Our target was a DUF424 domain-containing protein from a Thermoprotei archaeon. The site was a patch of largely hydrophobic strands, with helical phenylalanines alongside and charged loops at the edges. The binder was a nanobody, and both chains are numbered sequentially, without an antibody numbering scheme.

Here is the target: MKNMCYVKVHEVRGEVVVSICDADLLGKKFKQGNIVIDFSSSFFGGKLMEIDQALALLEAATIASLFGENVINRAIEKGLLSKDAPIKVAGIPHVQLIR

And here is the starting nanobody: QVQLVESGGGSVQAGGSLRLSCAASGYTRRLLLRGWFRQAPGKEREGVAALNVVNGNTYYADSVKGRFTVSLDNAKNTVYLQMNSLKPEDTALYYCAAGQNAGIVSIDPSFYQYWGQGTQVTVSA

The two are predicted to dock like this:
């Protein structure tokens, strides 16, 4: 689902960490060299929602971790990220936002 | 400012065990990625183990998998490296490190902003 993502909110050490990943990434694991991304339920397996709805949650986040072409491209379209902000981590577009 | 201080290094015979500690102090709230690295004389620094503080996910270099375990004591703000079945090739200066990325585990040093001074581990045959 190109417009859907998984969102999980973590409260850790006084931070509000919001993880958002493209829906099709959940349950997959990617490795490139010494880098591993595990799209496991423990970090990413929150609620399935539309990307625009998920991006609205960023206002409450102190740290946001975004993964996937669909989430990242939509965030750029909405002016939440510059087009130069994303990096590739094990082949997956990624941005971490820290307020 | 953040400080990371390693301890627990020493000399041990092959087959033995050691437990390294890494105490963190200062502004540590956002140190959500923790790692251990090592460097032997004449070699490049290599990643050993990593831990994501948010969900406890870990990753190990193939050379130590099954023998080393990384863990966190949140109350003490201390990360441990339990090293079992030690081999002479594990001899190195061991560094702890901390980074801010919340979504990955990695033994790539580019994800780590803070580094300790290191503790020596020597494993004799």
């Amino acid at each position: 689902m190109k417009n859907m993502c998984y969102v999980k909110v973590h409260e850790v050490r006084g931070e509000v960490v919001v993880s958002i990943c493209d829906a099709d990434l959940l349950g997959k694991k990617f490795k490139q060299g010494n880098i591993v991304i595990d799209f496991s339920s423990s970090f990413f397996g929150g609620k399935l929602m539309e990307i625009d709805q998920a991006l609205a949650l960023l206002e409450a986040a102190t740290i946001a971790s975004l993964f996937g072409e669909n989430v990242i491209n939509r965030a750029i379209e909405k002016g939440l990220l510059s087009k130069d902000a994303p990096i590739k981590v094990a082949g997956i577009p990624h941005v971490q936002l820290i307020r | 400012q953040v400080q990371l201080v390693e301890s627990g290094g020493g000399s041990v015979q092959a087959g033995g065990s050691l437990r390294l500690s890494c105490a963190a102090s200062g502004y540590t709230r956002r140190l959500l990625l923790r790692g251990w690295f090592r460097q032997a004389p004449g070699k490049e620094r290599e990643g050993v183990a990593a831990l994501n503080v948010v969900n406890g996910n870990t990753y190990y270099a193939d050379s130590v998998k099954g023998r080393f375990t990384v863990s966190l004591d949140n109350a003490k703000n201390t990360v441990y490296l339990q090293m079992n079945s030690l081999k002479p090739e594990d001899t190195a200066l061991y560094y702890c490190a901390a980074g801010q990325n919340a979504g990955i585990v990695s033994i790539d040093p580019s994800f780590y902003q803070y580094w300790g001074q290191g503790t020596q581990v020597t494993v004799s045959a």

At the outset, CDR1 met the target's Arg13 and Glu15, CDR2 reached its Phe43, and CDR3 formed backbone hydrogen bonds with its Asn34, Val36 and Gln96. Every structure and binding outcome here was computed, and none was tested by experiment. A script chose the substitutions, and each mutant was compared with the parent sequence, meaning the best design up to that point.

## Mutant 1: I104T and S106D

We began in CDR3, where Ile104 rested against the target's Phe67, and Ser106 touched its Ile35 and hydrogen-bonded to its Asn34 backbone. Predicted affinity was far lower than the parent's. The model could not place this mutant reliably. Polar and charged groups may have suited this greasy surface poorly, though either substitution could have been responsible.

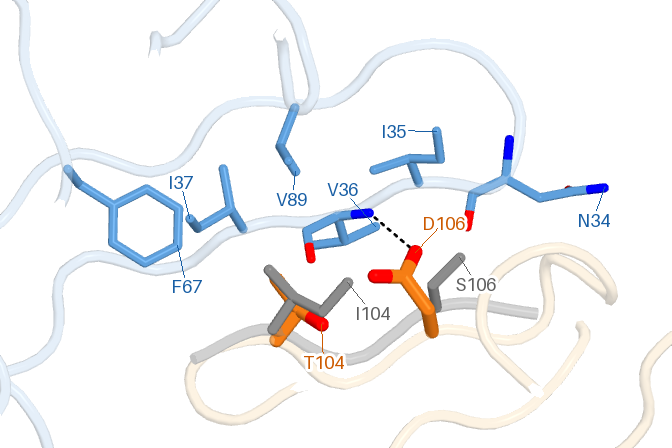
I104T and S106D are shown near the target's Asn34, Ile35 and Phe67, with old side chains gray, new ones orange and target residues blue. Each close-up shows one of several predicted models, with close polar atoms joined by dashes; the description keeps to bonds found in a majority of the models.

## Mutant 2: I107F and F111L

Further along CDR3, Ile107 paired its backbone with the target's Asn34, while Phe111 lay against the target's Ile35 and Val89. Per the model, these substitutions probably lowered affinity. Phe107 kept the pairing, but Leu111 only grazed the target's Ile87. Despite some new packing elsewhere, hydrogen bonds to the target's Lys31 and Val36 disappeared, suggesting that the loop sat less well.

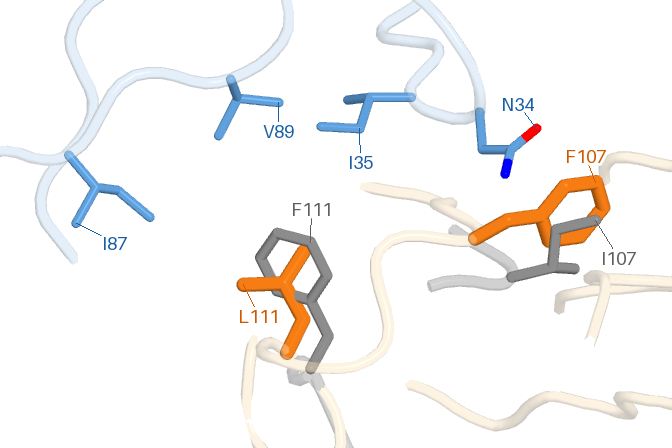
F111L and I107F are shown with the target's Asn34, Ile35, Ile87 and Val89.

## Mutant 3: Q100Y and N101H

In CDR3, Gln100 touched the target's Ile98 and made a backbone hydrogen bond to its Gln96, while Asn101 hydrogen-bonded to its His94. Predicted engagement likely remained steady. Tyr100 preserved both contacts, and His101 lost its bond. A new backbone bond from the binder's Ala102 to the target's Ser65 may have compensated.

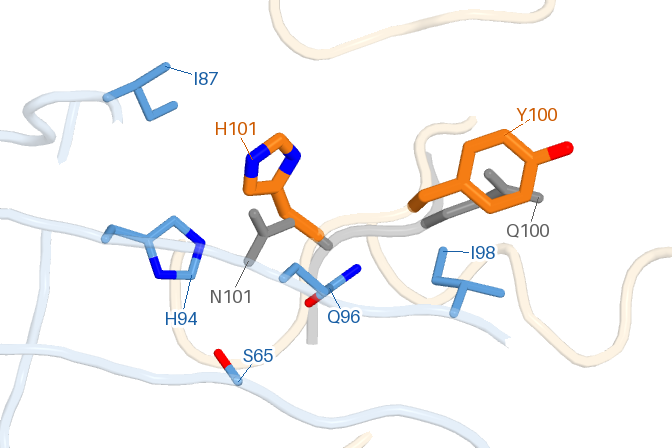
Q100Y and N101H are shown with the target's Ser65, His94, Gln96 and Ile98.

## Mutant 4: R29Q and Q100M

Arg29 in CDR1 formed a salt bridge with the target's Glu15 and a hydrogen bond to its Gly14 backbone. Gln100 met the target's Gln96 and Ile98. This mutant's predicted affinity was similar to the parent's. Met100 kept those contacts, while Gln29 gave up both polar links, so that salt bridge seemed dispensable here.

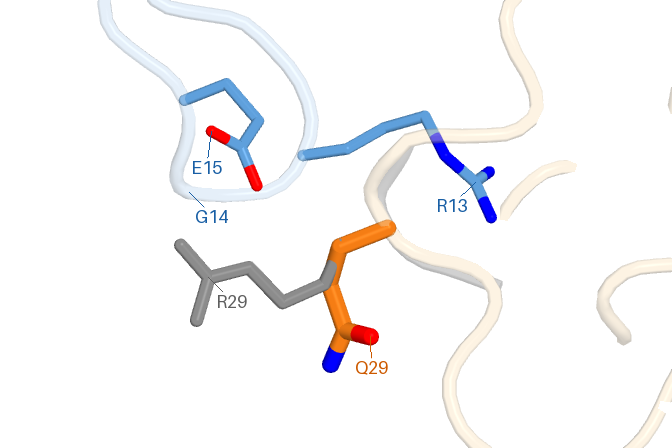
R29Q is shown beside the target's Arg13, Gly14 and Glu15.

## Mutant 5: T28S and R34L

Both CDR1 positions faced the target's Arg13: Thr28 hydrogen-bonded to it, and the binder's Arg34 put a like charge nearby. According to the model, affinity probably did not change. Ser28 made only a glancing contact and Leu34 no lasting one, while the binder's Leu31 gained a backbone bond to Arg13. Lost bonds and relieved repulsion may have balanced out.

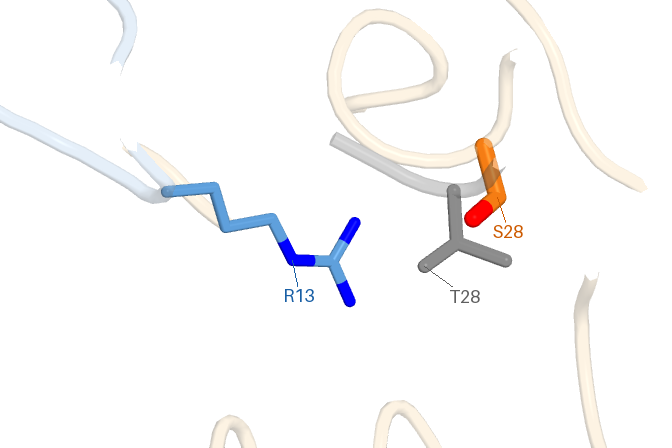
T28S is shown beside the target's Arg13.

## Mutant 6: V54M and I104M

Val54 in CDR2 sat against the target's His10, Val12 and Phe43, and Ile104 against its Phe67. Engagement likely faded in the prediction. Met54 additionally reached the target's Val17, while Met104 traded Phe67 for the target's Ile37 and Val89. A framework hydrogen bond from Asn74 to the target's Arg13 also went. Flexible methionines perhaps fitted less snugly than compact, branched side chains.

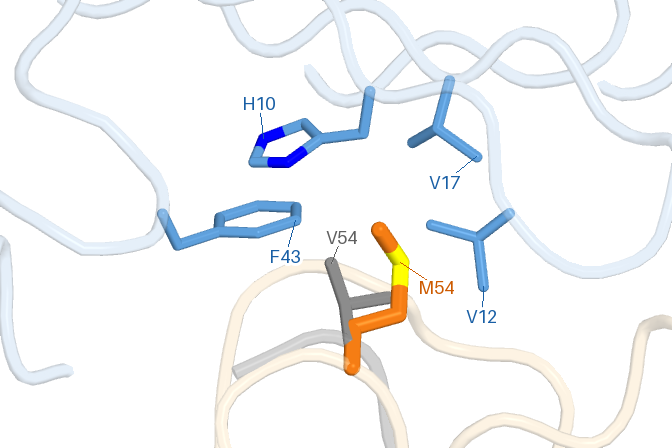
V54M is shown with the target's His10, Val12, Val17 and Phe43.

## Mutant 7: L32R and I104L

Leu32 in CDR1 lightly brushed the target's Val12, Arg13, Val17 and Ile63, while Ile104 contacted its Phe67. Predicted affinity fell far below the parent's, and no dependable binding arrangement emerged. An arginine among hydrophobic groups and beside Arg13 was a plausible cause, but so was the altered branching at position 104.

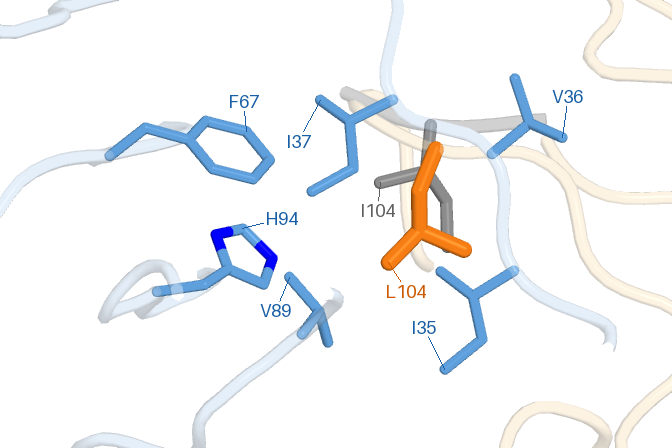
I104L is shown near the target's Ile35, Ile37, Phe67 and Val89.

## Mutant 8: R30I and G103R

Arg30 in CDR1 lay against the target's Ile63 and Ile98, formed a salt bridge with its Glu15 and bonded to its Arg99 backbone. Gly103 in CDR3 hovered near the target's Phe43, Phe44 and Phe67. Per the model, this pair probably lowered affinity sharply. The complex was too uncertain to read contacts from. Burying a charge among phenylalanines could have been costly, as could removing the polar group at position 30.

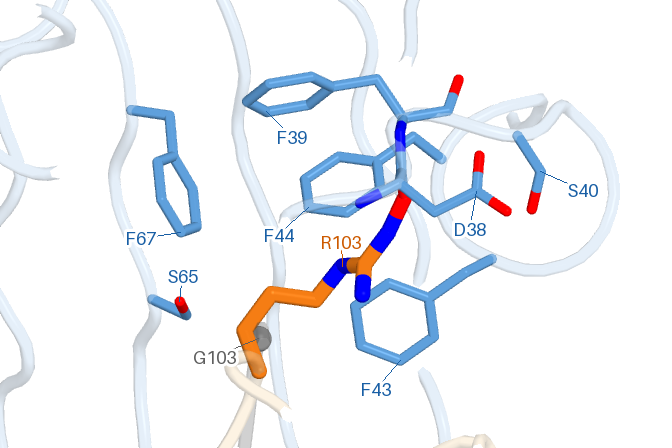
G103R is shown near the target's Phe43, Phe44, Ser65 and Phe67.

## Mutant 9: V105I and D108E

In CDR3, Val105 paired its backbone with the target's Val36, and Asp108 just skimmed its Asn34 and Ile35. Predicted engagement likely intensified, and this mutant became the parent sequence. Ile105 kept the pairing and added side-chain contact with Val36. Glu108 settled against Asn34 and Ile35, hydrogen-bonding to the former. Each side chain was one carbon larger, which may have closed small gaps, though their contributions were not separated.

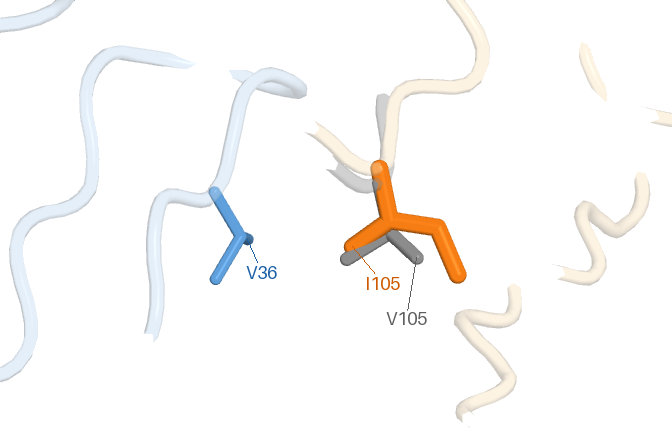
V105I is shown against the target's Val36.

## Mutant 10: R29Y

Arg29 still bridged to the target's Glu15 and bonded to its Gly14 backbone. With tyrosine there, predicted affinity was lower than the parent's. Tyr29 leaned on the target's Arg13 and Glu15 without either polar link. Since the earlier glutamine mutant had lost those links at no apparent cost, the bulky ring or the changed parent may have mattered too.

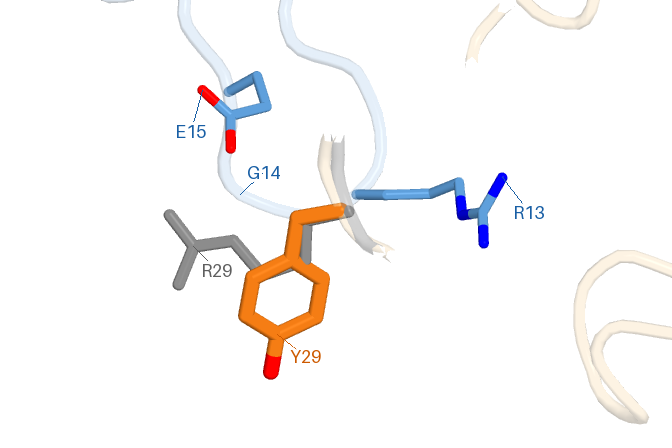
R29Y is shown beside the target's Arg13, Gly14 and Glu15.

## Mutant 11: Q100Y and G103F

Gln100 met the target's Gln96 and Ile98, and Gly103 had only faint contact with the target's aromatic patch. The model suggested that these substitutions probably boosted affinity, and both were carried forward. Tyr100 kept the old contacts. Phe103 nestled among the target's His10, Val17, Val18, Ser19, Phe43, Phe44, Ser65 and Phe67. Filling this largely hydrophobic pocket was a plausible explanation, although G103F was never tested alone.

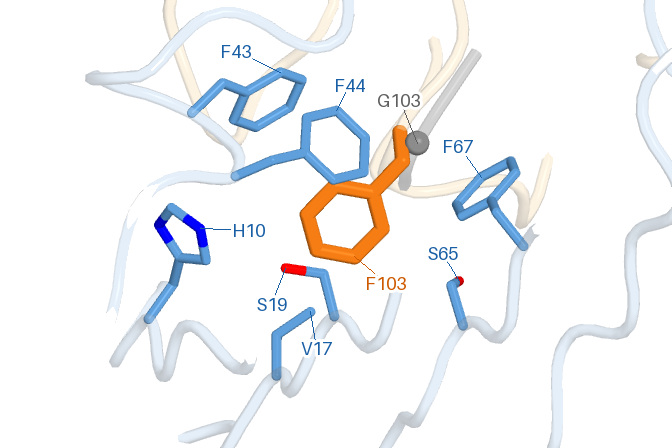
G103F is shown among the target's His10, Val17, Phe43, Phe44 and Phe67.

## Mutant 12: I107L

Ile107 lay against the target's Asn34 and paired with its backbone. Engagement likely intensified by a large margin in the model, giving us a new parent sequence. Leu107 made the same contacts. The binder's Ile104 gained contact with the target's His94, while Ser106 lost its bond to Asn34. The loop may have settled differently, but these contacts did not explain so large a gain.

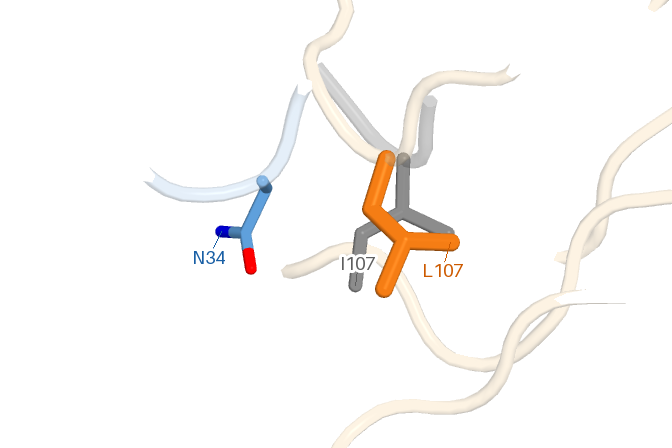
I107L is shown beside the target's Asn34.

## Mutant 13: Y100Q and N101D

Tyr100 contacted the target's Gln96 and Ile98, and Asn101 hydrogen-bonded to its His94. Predicted affinity came out lower than the parent's. Gln100 and Asp101 retained all of those interactions, so the contacts offered little explanation. Partly burying a new negative charge, or giving up the ring, might have carried a cost.

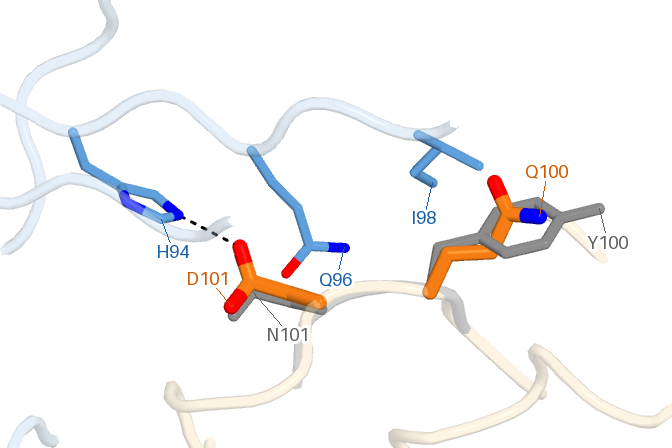
Y100Q and N101D are shown with the target's His94, Gln96 and Ile98.

## Mutant 14: N101H

Here Asn101, with its hydrogen bond to the target's His94, was replaced on its own. Per the model, the substitution probably lowered affinity. His101 only brushed the target's His94 and Gln96, suggesting that the small amide fitted better. In mutant 3, the accompanying Q100Y or the extra bond to the target's Ser65 may have masked this cost.

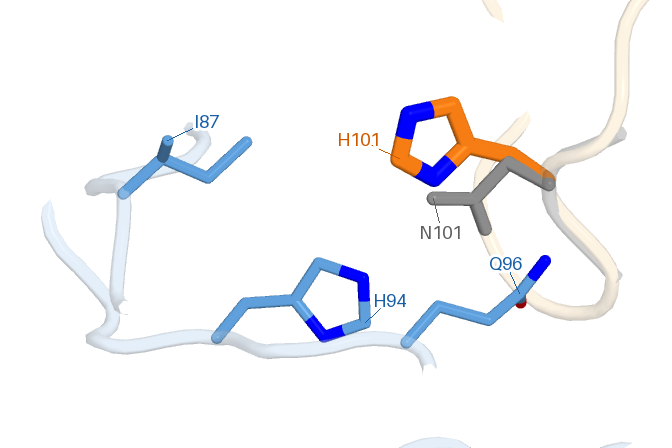
N101H is shown near the target's Ile87, His94 and Gln96.

## Mutant 15: L31K and I105T

Leu31 in CDR1 grazed the target's Arg13, while Ile105 met its Val36 through both backbone and side chain. Predicted engagement likely faded steeply. The binder's Lys31 gained a backbone bond to Arg13 but brought a like charge. Thr105 kept only the backbone pairing, and the binder's Val54 and Phe103 both lost the target's Phe43. Weaker hydrophobic packing, charge repulsion or both could have been responsible.

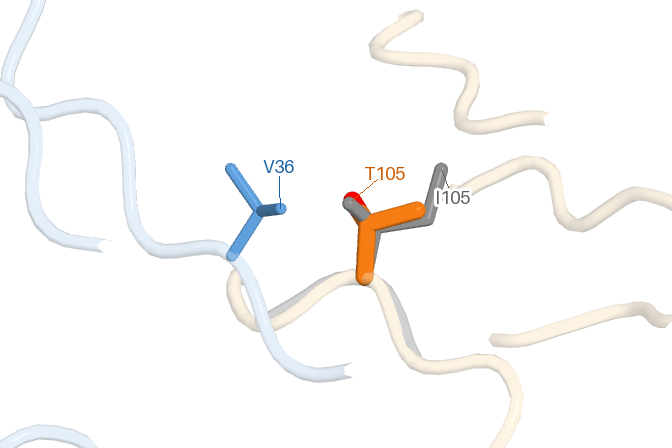
I105T is shown against the target's Val36.

## Mutant 16: R29K and L31F

In this parent, Arg29 bonded to the backbone of the target's Arg13 and Gly14 and bridged to its Glu15, while Leu31 skimmed Arg13. The mutant's predicted affinity was lower. Phe31 gained a backbone bond to Arg13, but Lys29 merely rested against Glu15. Keeping the charge did not preserve arginine's interactions, though the ring at position 31 may equally have been a poor fit.

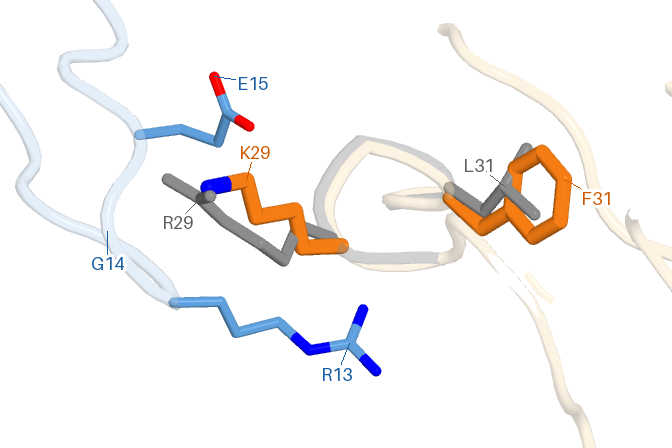
R29K and L31F are shown with the target's Arg13, Gly14 and Glu15.

## Mutant 17: R30H

Arg30 lay across the target's Ile63 and Ile98, with polar links to its Glu15 and Arg99. According to the model, histidine probably left affinity unchanged, so the parent stayed. His30 kept the packing and hydrogen-bonded to Glu15, although the salt bridge, the Arg99 bond and a bond from the binder's Tyr27 to Glu15 disappeared. Packing plus a polar partner for Glu15 appeared sufficient.

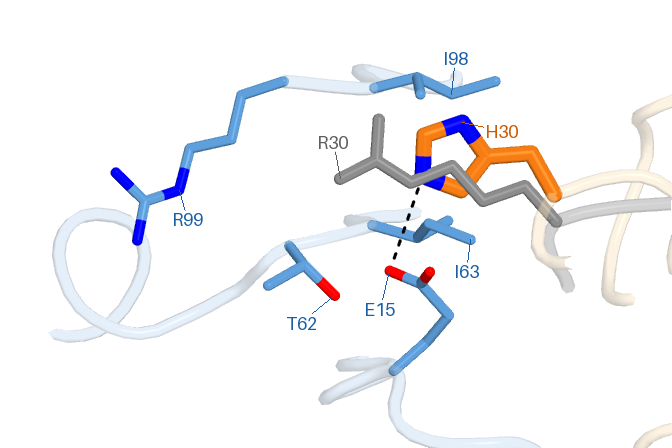
R30H is shown with the target's Glu15, Ile63, Ile98 and Arg99.

## Mutant 18: N52L

Asn52 in CDR2 made only slight contact with the target's Phe43. With leucine there, predicted engagement likely intensified, and this became the parent sequence. Leu52 sat against the Phe43 ring, which a hydrocarbon side chain presumably suited better than an amide. The gain came despite the binder's Glu108 losing its hydrogen bond to the target's Asn34.

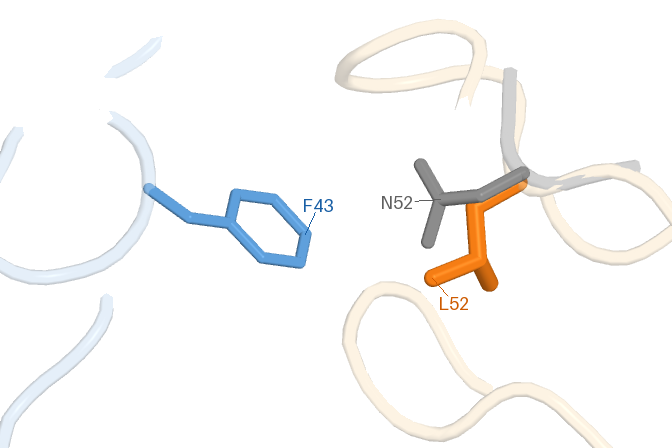
N52L is shown beside the target's Phe43.

## Mutant 19: Y100M

Tyr100 touched the target's Ile98 and bonded through its backbone to the target's Gln96. With methionine, predicted affinity was similar to the parent's, and tyrosine was retained. Met100 made the same contacts, suggesting that this position did not require an aromatic ring.

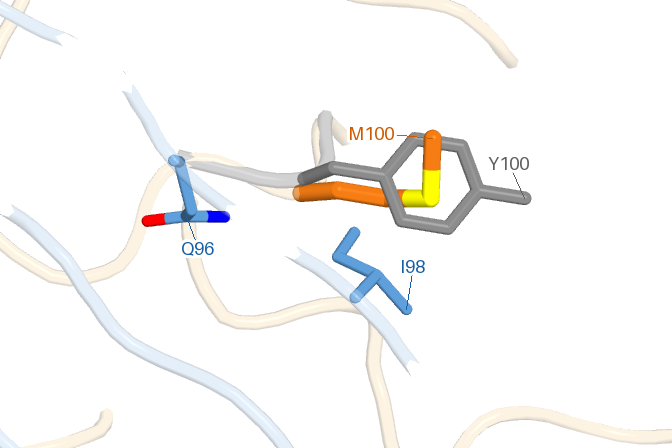
Y100M is shown with the target's Gln96 and Ile98.

## What this target wanted

The best design was mutant 18, carrying N52L, Q100Y, G103F, V105I, I107L and D108E. Its interface was modelled with confidence, and its predicted binding was far better than the starting nanobody's.

Here is its sequence: QVQLVESGGGSVQAGGSLRLSCAASGYTRRLLLRGWFRQAPGKEREGVAALLVVNGNTYYADSVKGRFTVSLDNAKNTVYLQMNSLKPEDTALYYCAAGYNAFIISLEPSFYQYWGQGTQVTVSA

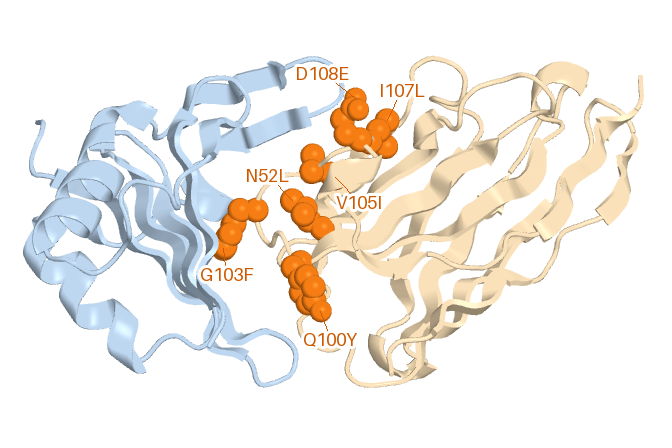
The final complex is shown with the target pale blue, the binder pale orange and the side chains that differ from the start as orange spheres.

The predictions favored a hydrophobic core built around CDR3. Phe103 filled the target's aromatic pocket, Ile104 covered the target's Ile37, Phe67 and Val89, and Leu52 and Val54 in CDR2 closed around the target's Phe43. Beside this core, Ile105 and Leu107 paired their backbones with the target's Val36 and Asn34, while Glu108 and Phe111 lay against its Ile35. The clearest single gains came from leucine at positions 52 and 107.

At the edges, the predictions favored a small, neutral amide at binder position 101 for the target's His94, and arginine or histidine at position 30 to meet its Glu15 and cover its Ile63 and Ile98. Arginine remained a sound choice at position 29, although glutamine was tolerated in one pair. Position 100 accepted tyrosine or methionine.

The predictions disfavored tyrosine at position 29 and histidine alone at 101. With less certainty, because these substitutions came in pairs, they also argued against replacing Ile104, shrinking Phe111, adding positive charge near the target's Arg13, or putting polar or charged side chains into the hydrophobic core.